Editing an antibody Fv against an Aha1-like protein

The target was the Activator of Hsp90 ATPase homologue 1/2-like C-terminal domain-containing protein from Nitrososphaera viennensis.

Target sequence: MTETIEKSIVINAPQAAVFKALTSENDLTHWFPNQVKLEPRAGGAVEFRFLRADGTVDHRVVGKVLEIIPDRKFSMSWKNTSDPDFPDTTVTWTLEPAAGGKTLVTVVHTGLKGKWAKDVNEGWSYFTVQLADYCKNSTKEIRKTIVIDAPHELVFSM

Starting Fv, with each chain numbered sequentially: VH: QVQLLQGGAGLLKPSETLSLTCAVYGGSVEVFYFSWIRQPPGKGLEWIGEINQRTRAKYNPSLESRISISVDTSKNQVFLRVRFVTAADTAVYFCSGIPSAFGPFYGRMIWGQGTMVTVSS VL: DIVMTQSPLSLPVTPGEPASISCRSSQSLEDSFEDNYLVWYLQKPGQAPHLLIYLAEFRASGVPGRFSGSGSGTDFTLKISRVEVEDVGVYYCMQNLDGIYTFGQGTKLEIK

Here is the predicted structure of the unmutated complex.
Amino acid sequence: MTETIEKSIVINAPQAAVFKALTSENDLTHWFPNQVKLEPRAGGAVEFRFLRADGTVDHRVVGKVLEIIPDRKFSMSWKNTSDPDFPDTTVTWTLEPAAGGKTLVTVVHTGLKGKWAKDVNEGWSYFTVQLADYCKNSTKEIRKTIVIDAPHELVFSM
Amino acid sequence: QVQLLQGGAGLLKPSETLSLTCAVYGGSVEVFYFSWIRQPPGKGLEWIGEINQRTRAKYNPSLESRISISVDTSKNQVFLRVRFVTAADTAVYFCSGIPSAFGPFYGRMIWGQGTMVTVSS
Amino acid sequence: DIVMTQSPLSLPVTPGEPASISCRSSQSLEDSFEDNYLVWYLQKPGQAPHLLIYLAEFRASGVPGRFSGSGSGTDFTLKISRVEVEDVGVYYCMQNLDGIYTFGQGTKLEIK
Repeated sequence: MTETIEKSIVINAPQAAVFKALTSENDLTHWFPNQVKLEPRAGGAVEFRFLRADGTVDHRVVGKVLEIIPDRKFSMSWKNTSDPDFPDTTVTWTLEPAAGGKTLVTVVHTGLKGKWAKDVNEGWSYFTVQLADYCKNSTKEIRKTIVIDAPHELVFSM
Repeated sequence: QVQLLQGGAGLLKPSETLSLTCAVYGGSVEVFYFSWIRQPPGKGLEWIGEINQRTRAKYNPSLESRISISVDTSKNQVFLRVRFVTAADTAVYFCSGIPSAFGPFYGRMIWGQGTMVTVSS
Repeated sequence: DIVMTQSPLSLPVTPGEPASISCRSSQSLEDSFEDNYLVWYLQKPGQAPHLLIYLAEFRASGVPGRFSGSGSGTDFTLKISRVEVEDVGVYYCMQNLDGIYTFGQGTKLEIK
């Protein structure tokens, strides 16, 4: 059966800054993949390359932009082609206003199977914190990162 | 600071088994890929193989029948064994640690100090 | 069995001059996503190798801008725009396609 992972975090940055961090190649490489190709329009190609320290591609994610609404939503298909058994999945980011000019960010990852769900859940816990940390410098304000979710410990694919 | 310290005897007779260790200090074997590379005196580099604790080892096909690489998480060590050594196995042997792309330890490769192994006749 | 062939094997240079090293593979190192699985290492005298270039063209962290990599498929080049005395050592290309790795023979760069 498929599983769904959902994470929410309040980021001390406006929606436009968070949206740019999710959809700009230059921004993405500061908090997420080492290398990216992204056409930020419906049907646009998406490719993320996560490298290990010896320059070997550890994970390669290929997809298409499914929906993109400026400052509010970015959705893509997500297939880790470095694992031939990885299912076709969907990642959806939504942005909503929060108090004090902050942004409530939600990531939802659907279509996963049980053997990947734990590692992917822990990965999103890590990367949502990296996003929040990156965005704290997008305005004149500086805030601590807050993780709201999950009682489980952080485990990363290594 | 993560460091790799290599160990094992460096003088062997033909047909013996080479056993080398790579001990990890200041970190866990569980968060790295490990590679073994050798260099015969005055010659170039040769890749031996790679392992991490989650996947089976990958080996240089020309050596595969004679080598094994393993991880012992309880000792925080990586091991290399080369069976039936000959003079052609005389080399400096290096281990390296390679942080994965996903995780808090992303950084540069780390290297052991090298171990000179001599196979006498 | 991917064979990696470097030329030249010995490269004497005068400091301040450019240097160029060729690496050729016996089969294409390009995958279906157009990545070229070629790395360059430098081994300075008495040291372990360290990474210079990955995916044929990208500099590793801390590598000076005078180093550049290029090429695709079976033909690759490492260039040093202006050689400095600390650049002496042996340069290796290595293919890392499919997780089975092979090195070229090495190119010894020396100051003449």

All structures were predicted, and effects on binding were computed from their interfaces rather than measured.

The first variant carried light Y101W in CDR-L3, where the tyrosine hydrogen-bonded to target R52. It ranked about level with the starting design, which remained the template. The tryptophan only grazed target R52 and D54, and the pose shifted. Light Y54 and L55 gained contacts with target D54 and G55, perhaps offsetting those that heavy P99 and M109 lost on the same loop.

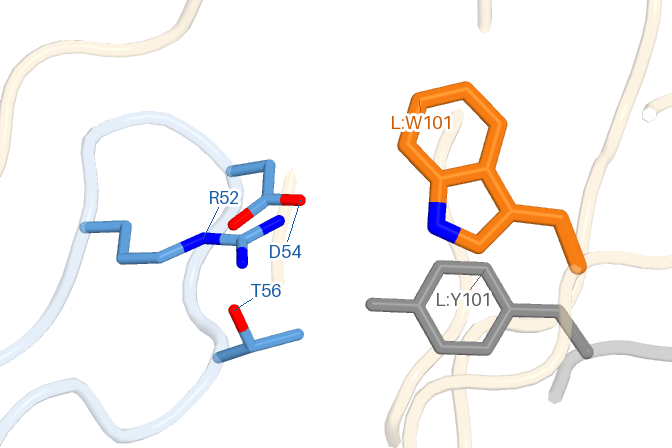
Light Y101W with target R52, D54 and T56, showing the old side chain in gray, the new one in orange and target residues in blue. Here and below, any dashes link polar atoms that lie close in one sampled model; the text goes by what most predictions agree on, which may be fewer bonds.

Heavy V31D in CDR-H1 was paired with light L97F in CDR-L3. The valine rested against target M158, while the leucine had no consistent partner. The pair was predicted to impair binding. No reliable pose emerged, and although a carboxylate would be a poor neighbour for methionine, either edit could have been responsible.

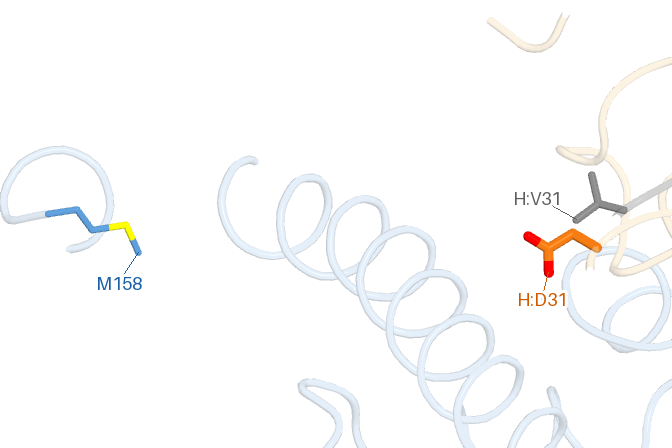
Heavy V31D with target M158.

Heavy Y33R and light Y37H replaced a tyrosine in each chain's first CDR. Heavy Y33 lay against target R52 and D58, hydrogen-bonding to the latter, and light Y37 touched target V57. The modelled interaction became far weaker, and the Fv could not be placed with confidence. An arginine beside target R52 may have been repelled, though the histidine's share could not be separated out.

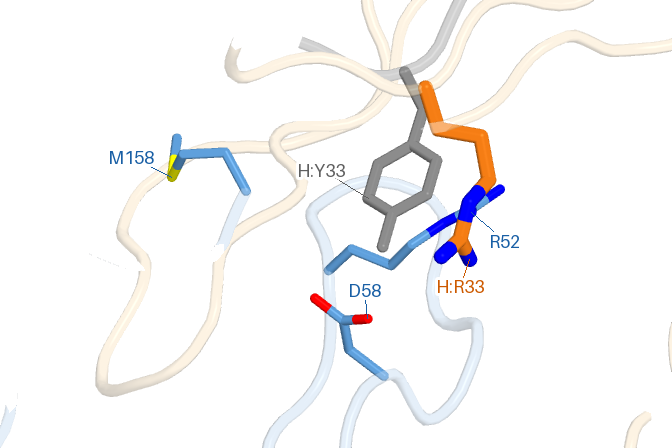
Heavy Y33R, laid onto the earlier design's pose, with target R52, D58 and M158.

Heavy Y33T revisited the tyrosine beside target R52 and D58, together with light V39T, at a CDR-L1 valine that just reached target D54. This variant ranked far lower and gave no dependable pose. Threonine is uncharged, so repulsion could not explain both results at heavy 33. Loss of the ring and its long-reaching hydroxyl would fit both, although neither edit was tested alone.

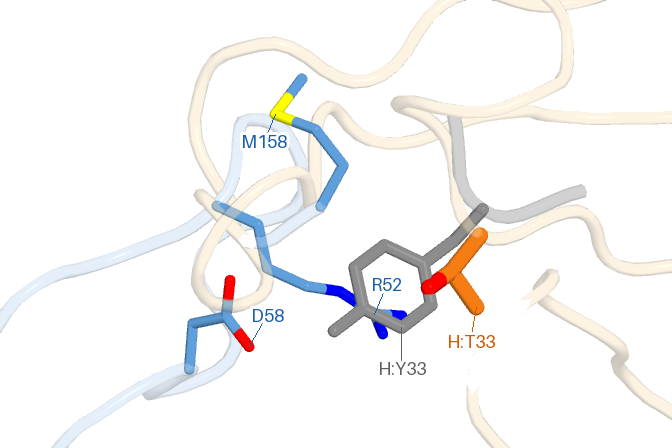
Heavy Y33T, laid onto the earlier design's pose, with target R52, D58 and M158.

Heavy I98V trimmed a methyl group from the CDR-H3 residue lying against target R52, A53 and D54. Predicted binding was essentially unchanged, and the template was kept. Valine retained those neighbours, while a shift in pose brought heavy F102 against target G123 and separated heavy P99 from target A53. The extra methyl apparently counted for little beside this largely polar loop.

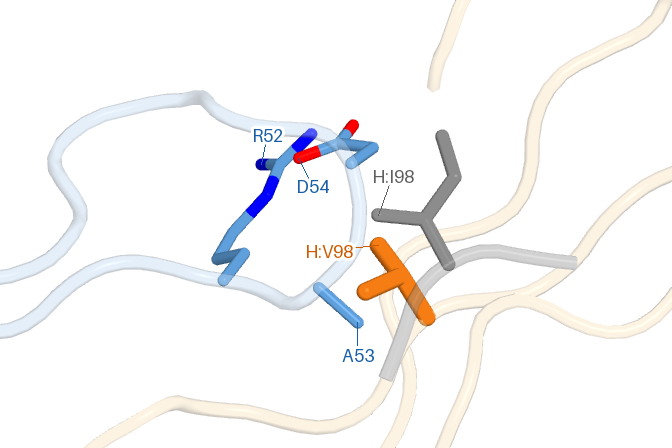
Heavy I98V with target R52, A53 and D54.

Next came heavy P104R with light Y101N. The CDR-H3 proline made no persistent target contact, and the tyrosine hydrogen-bonded to target R52. Together the edits were expected to reduce affinity. The pose was too uncertain to reveal new contacts. Removing proline may have loosened CDR-H3, or asparagine may have been too short to stand in for tyrosine.

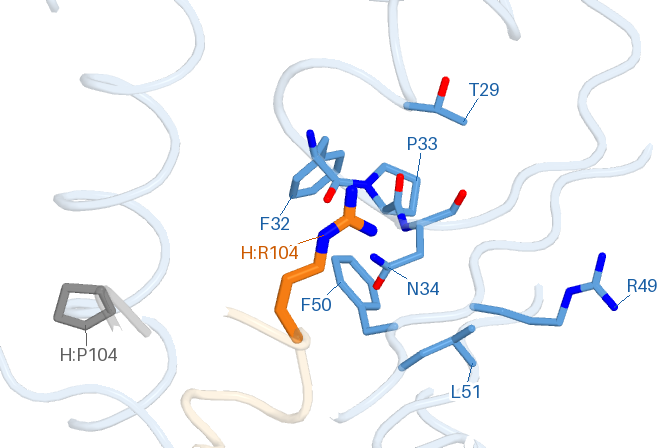
Heavy P104R, laid onto the earlier design's pose, with target residues including N34, R49, F50 and L51.

Heavy P99I was combined with light F33I. The proline, in CDR-H3, touched target A53 and shared a main-chain hydrogen bond with it, while the CDR-L1 phenylalanine leaned on target R60 and V62. The edits were predicted to impair binding severely, and no trustworthy pose was found. Isoleucine offers neither proline's backbone restraint nor phenylalanine's flat face, and either loss might have mattered.

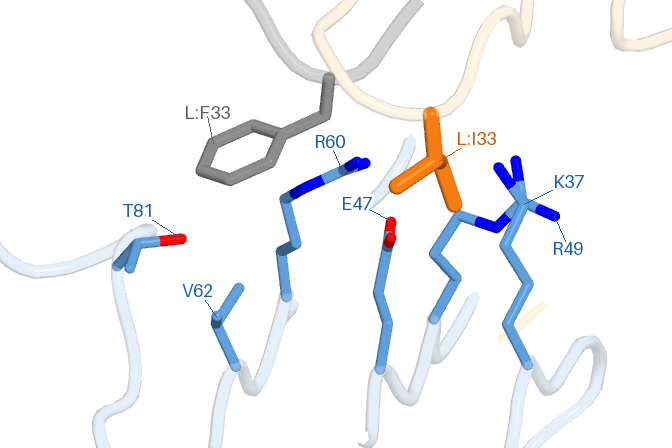
Light F33I, laid onto the earlier design's pose, with target residues including R49, R60 and V62.

Light D35Y and Y37W both enlarged side chains in CDR-L1. The aspartate formed a salt bridge with target R49, and the tyrosine contacted target V57. The variant ranked far below the template. With its placement unresolved, the cause could only be guessed: a charge pair had been removed, and two larger rings may have crowded the target's strands.

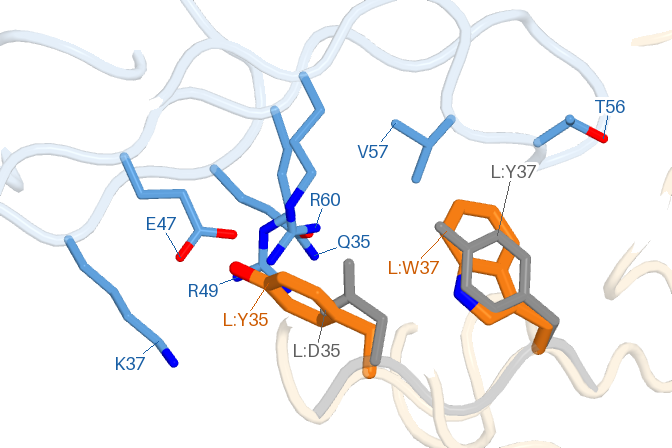
Light D35Y and Y37W, laid onto the earlier design's pose, with target residues including Q35, R49, T56 and V57.

Heavy G103S in CDR-H3 came with light F33W. The glycine skimmed target Y126 and M158, and the phenylalanine sat on target R60 and V62. The modelled interaction grew stronger, and this variant became the template. In a shifted pose, the tryptophan lay across target Q35, V36, K37, E47 and R49, while the serine only brushed target L154. Light Y54 and L55 also gained contacts with target D54 and G55, as heavy M109 left target D54 and light L55 left target L51. A broad indole suits the aliphatic stems of long polar side chains, which offered a plausible explanation, though the edits were never separated.

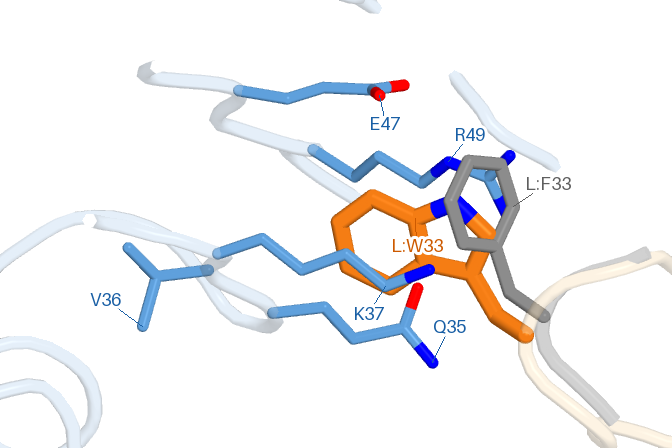
Light F33W, with the old binder laid onto the new pose, beside target Q35, V36, K37, E47 and R49.

Heavy I98N put an amide in place of the isoleucine that contacted target R52, A53 and D54. This single edit was predicted to improve binding and was carried forward. Asparagine stayed against target R52 and hydrogen-bonded to target D54 and the backbone of A53. Nearby, heavy S100 gained a hydrogen bond to target D58. Since valine had made little difference on the earlier template, the benefit probably came from satisfying the loop's polar groups.

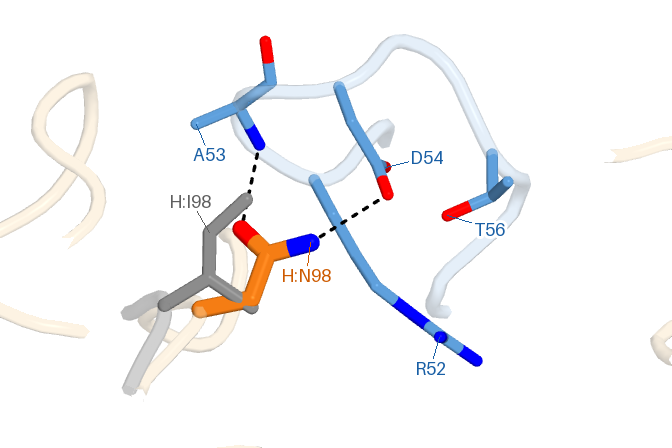
Heavy I98N with target R52, A53, D54 and T56.

Heavy Y106M was tried with light L55Y. The CDR-H3 tyrosine hydrogen-bonded to target N34 and lay against target R52, while the CDR-L2 leucine covered target G55. Expected affinity fell sharply, and the model settled on no convincing pose. Methionine could not reproduce the hydroxyl's bond, and a tyrosine may have been too bulky so close to the target's backbone.

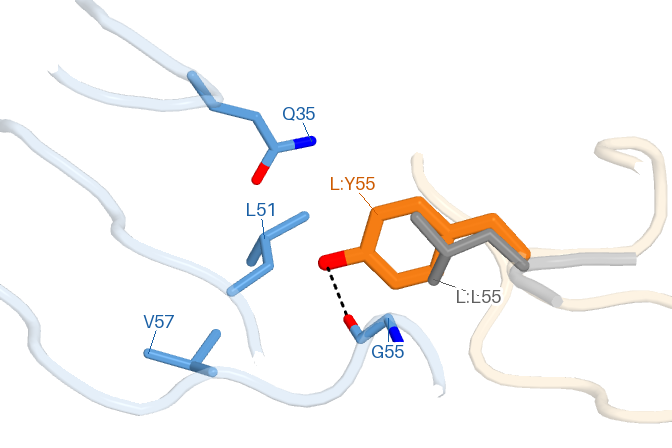
Light L55Y with target Q35, L51, G55 and V57.

Light N96L and Y101W changed CDR-L3. In this template the asparagine hydrogen-bonded to the backbone of target D54 and touched target T56, whereas the tyrosine had only marginal contact with target R52 and T56. The modelled interaction weakened greatly. Leucine kept the contact with target T56 but lost the hydrogen bond, and tryptophan scarcely reached target D54. Light Y101W alone had been neutral, which pointed toward the lost amide, although that comparison came from a different template.

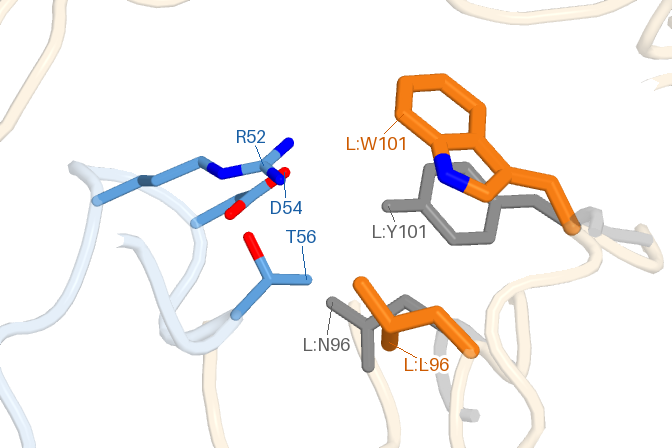
Light N96L and Y101W with target R52, D54 and T56.

Heavy S100K and light D35N altered two hydrogen-bonding residues: the CDR-H3 serine bonded to target D58, and the CDR-L1 aspartate by now bonded to target Q35. The variant ranked higher and became the template. Asparagine preserved the bond to target Q35, while lysine lost the serine's bond and made only glancing contact with target D58. These contacts did not explain the gain. A more positive binder may have suited the nearby target aspartates, but neither edit could be credited alone.

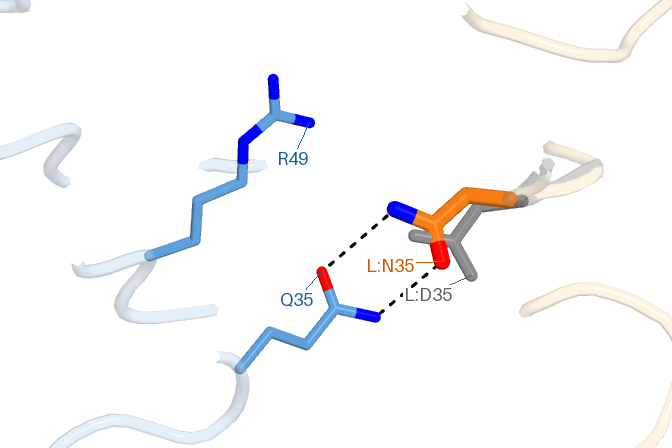
Light D35N with target Q35 and R49.

Heavy Y106F was paired with light N96G. The tyrosine hydrogen-bonded to target N34 and the backbone of L51, resting against target L51 and R52. The asparagine bonded to the backbone of target D54 and contacted target T56. The edits were expected to reduce affinity and were not kept. Phenylalanine hardly met target L51, and glycine only skirted target T56, although light Y37 gained contact with target V57. The missing hydrogen bonds were the likely cost, consistent with the earlier variants at both positions.

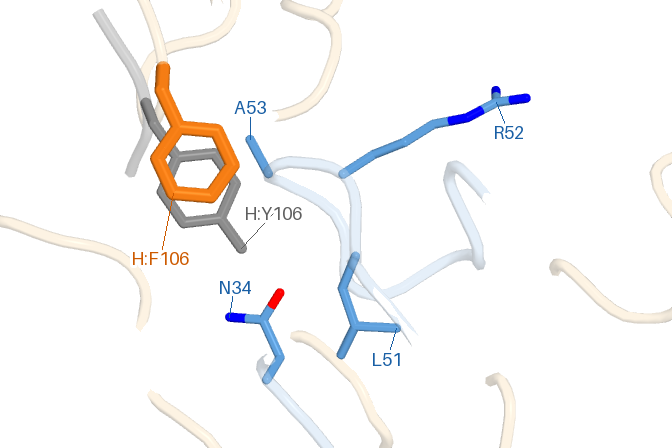
Heavy Y106F with target N34, L51, R52 and A53.

The best design overall carried heavy I98N, S100K and G103S with light F33W and D35N. It ranked far higher than the start, and its interface was predicted with moderate confidence.

Final sequence: VH: QVQLLQGGAGLLKPSETLSLTCAVYGGSVEVFYFSWIRQPPGKGLEWIGEINQRTRAKYNPSLESRISISVDTSKNQVFLRVRFVTAADTAVYFCSGNPKAFSPFYGRMIWGQGTMVTVSS VL: DIVMTQSPLSLPVTPGEPASISCRSSQSLEDSWENNYLVWYLQKPGQAPHLLIYLAEFRASGVPGRFSGSGSGTDFTLKISRVEVEDVGVYYCMQNLDGIYTFGQGTKLEIK

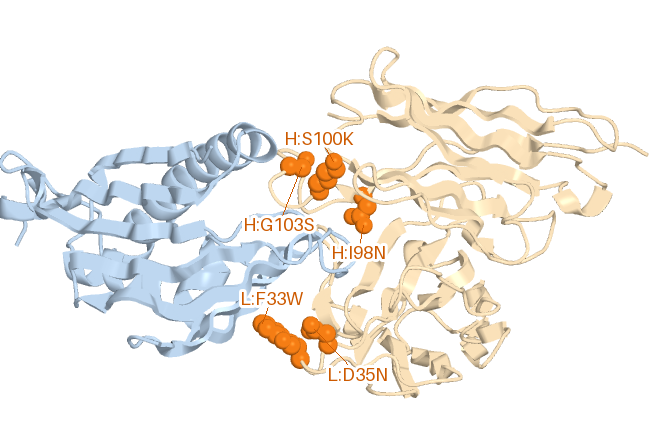
The whole final complex, with the target pale blue, the binder pale orange and side chains that differ from the start as orange spheres.

The predictions favored a binder that met the target's R52 to T56 loop with polar partners: small amides at heavy 98 and light 96 to bond with its backbone, and heavy E50 to pair with target R52. Of the retained edits, only heavy I98N was isolated. Around that loop they favored aromatics, with hydrogen-bonding tyrosines at heavy 33 and 106 and a tryptophan at light 33 across the target's strands. A neutral amide sufficed at light 35, facing target Q35. The final model also set heavy F102 against target F50, H59 and F127, and formed salt bridges from light D31 to target R49 and heavy R54 to target D83, though these positions were never edited.

The predictions disfavored variants that replaced those two tyrosines or the light 96 amide, removed CDR-H3 prolines, or added bulk at light 35, 37 or 55. All of these came from paired edits, so the blame at any one position remained an inference.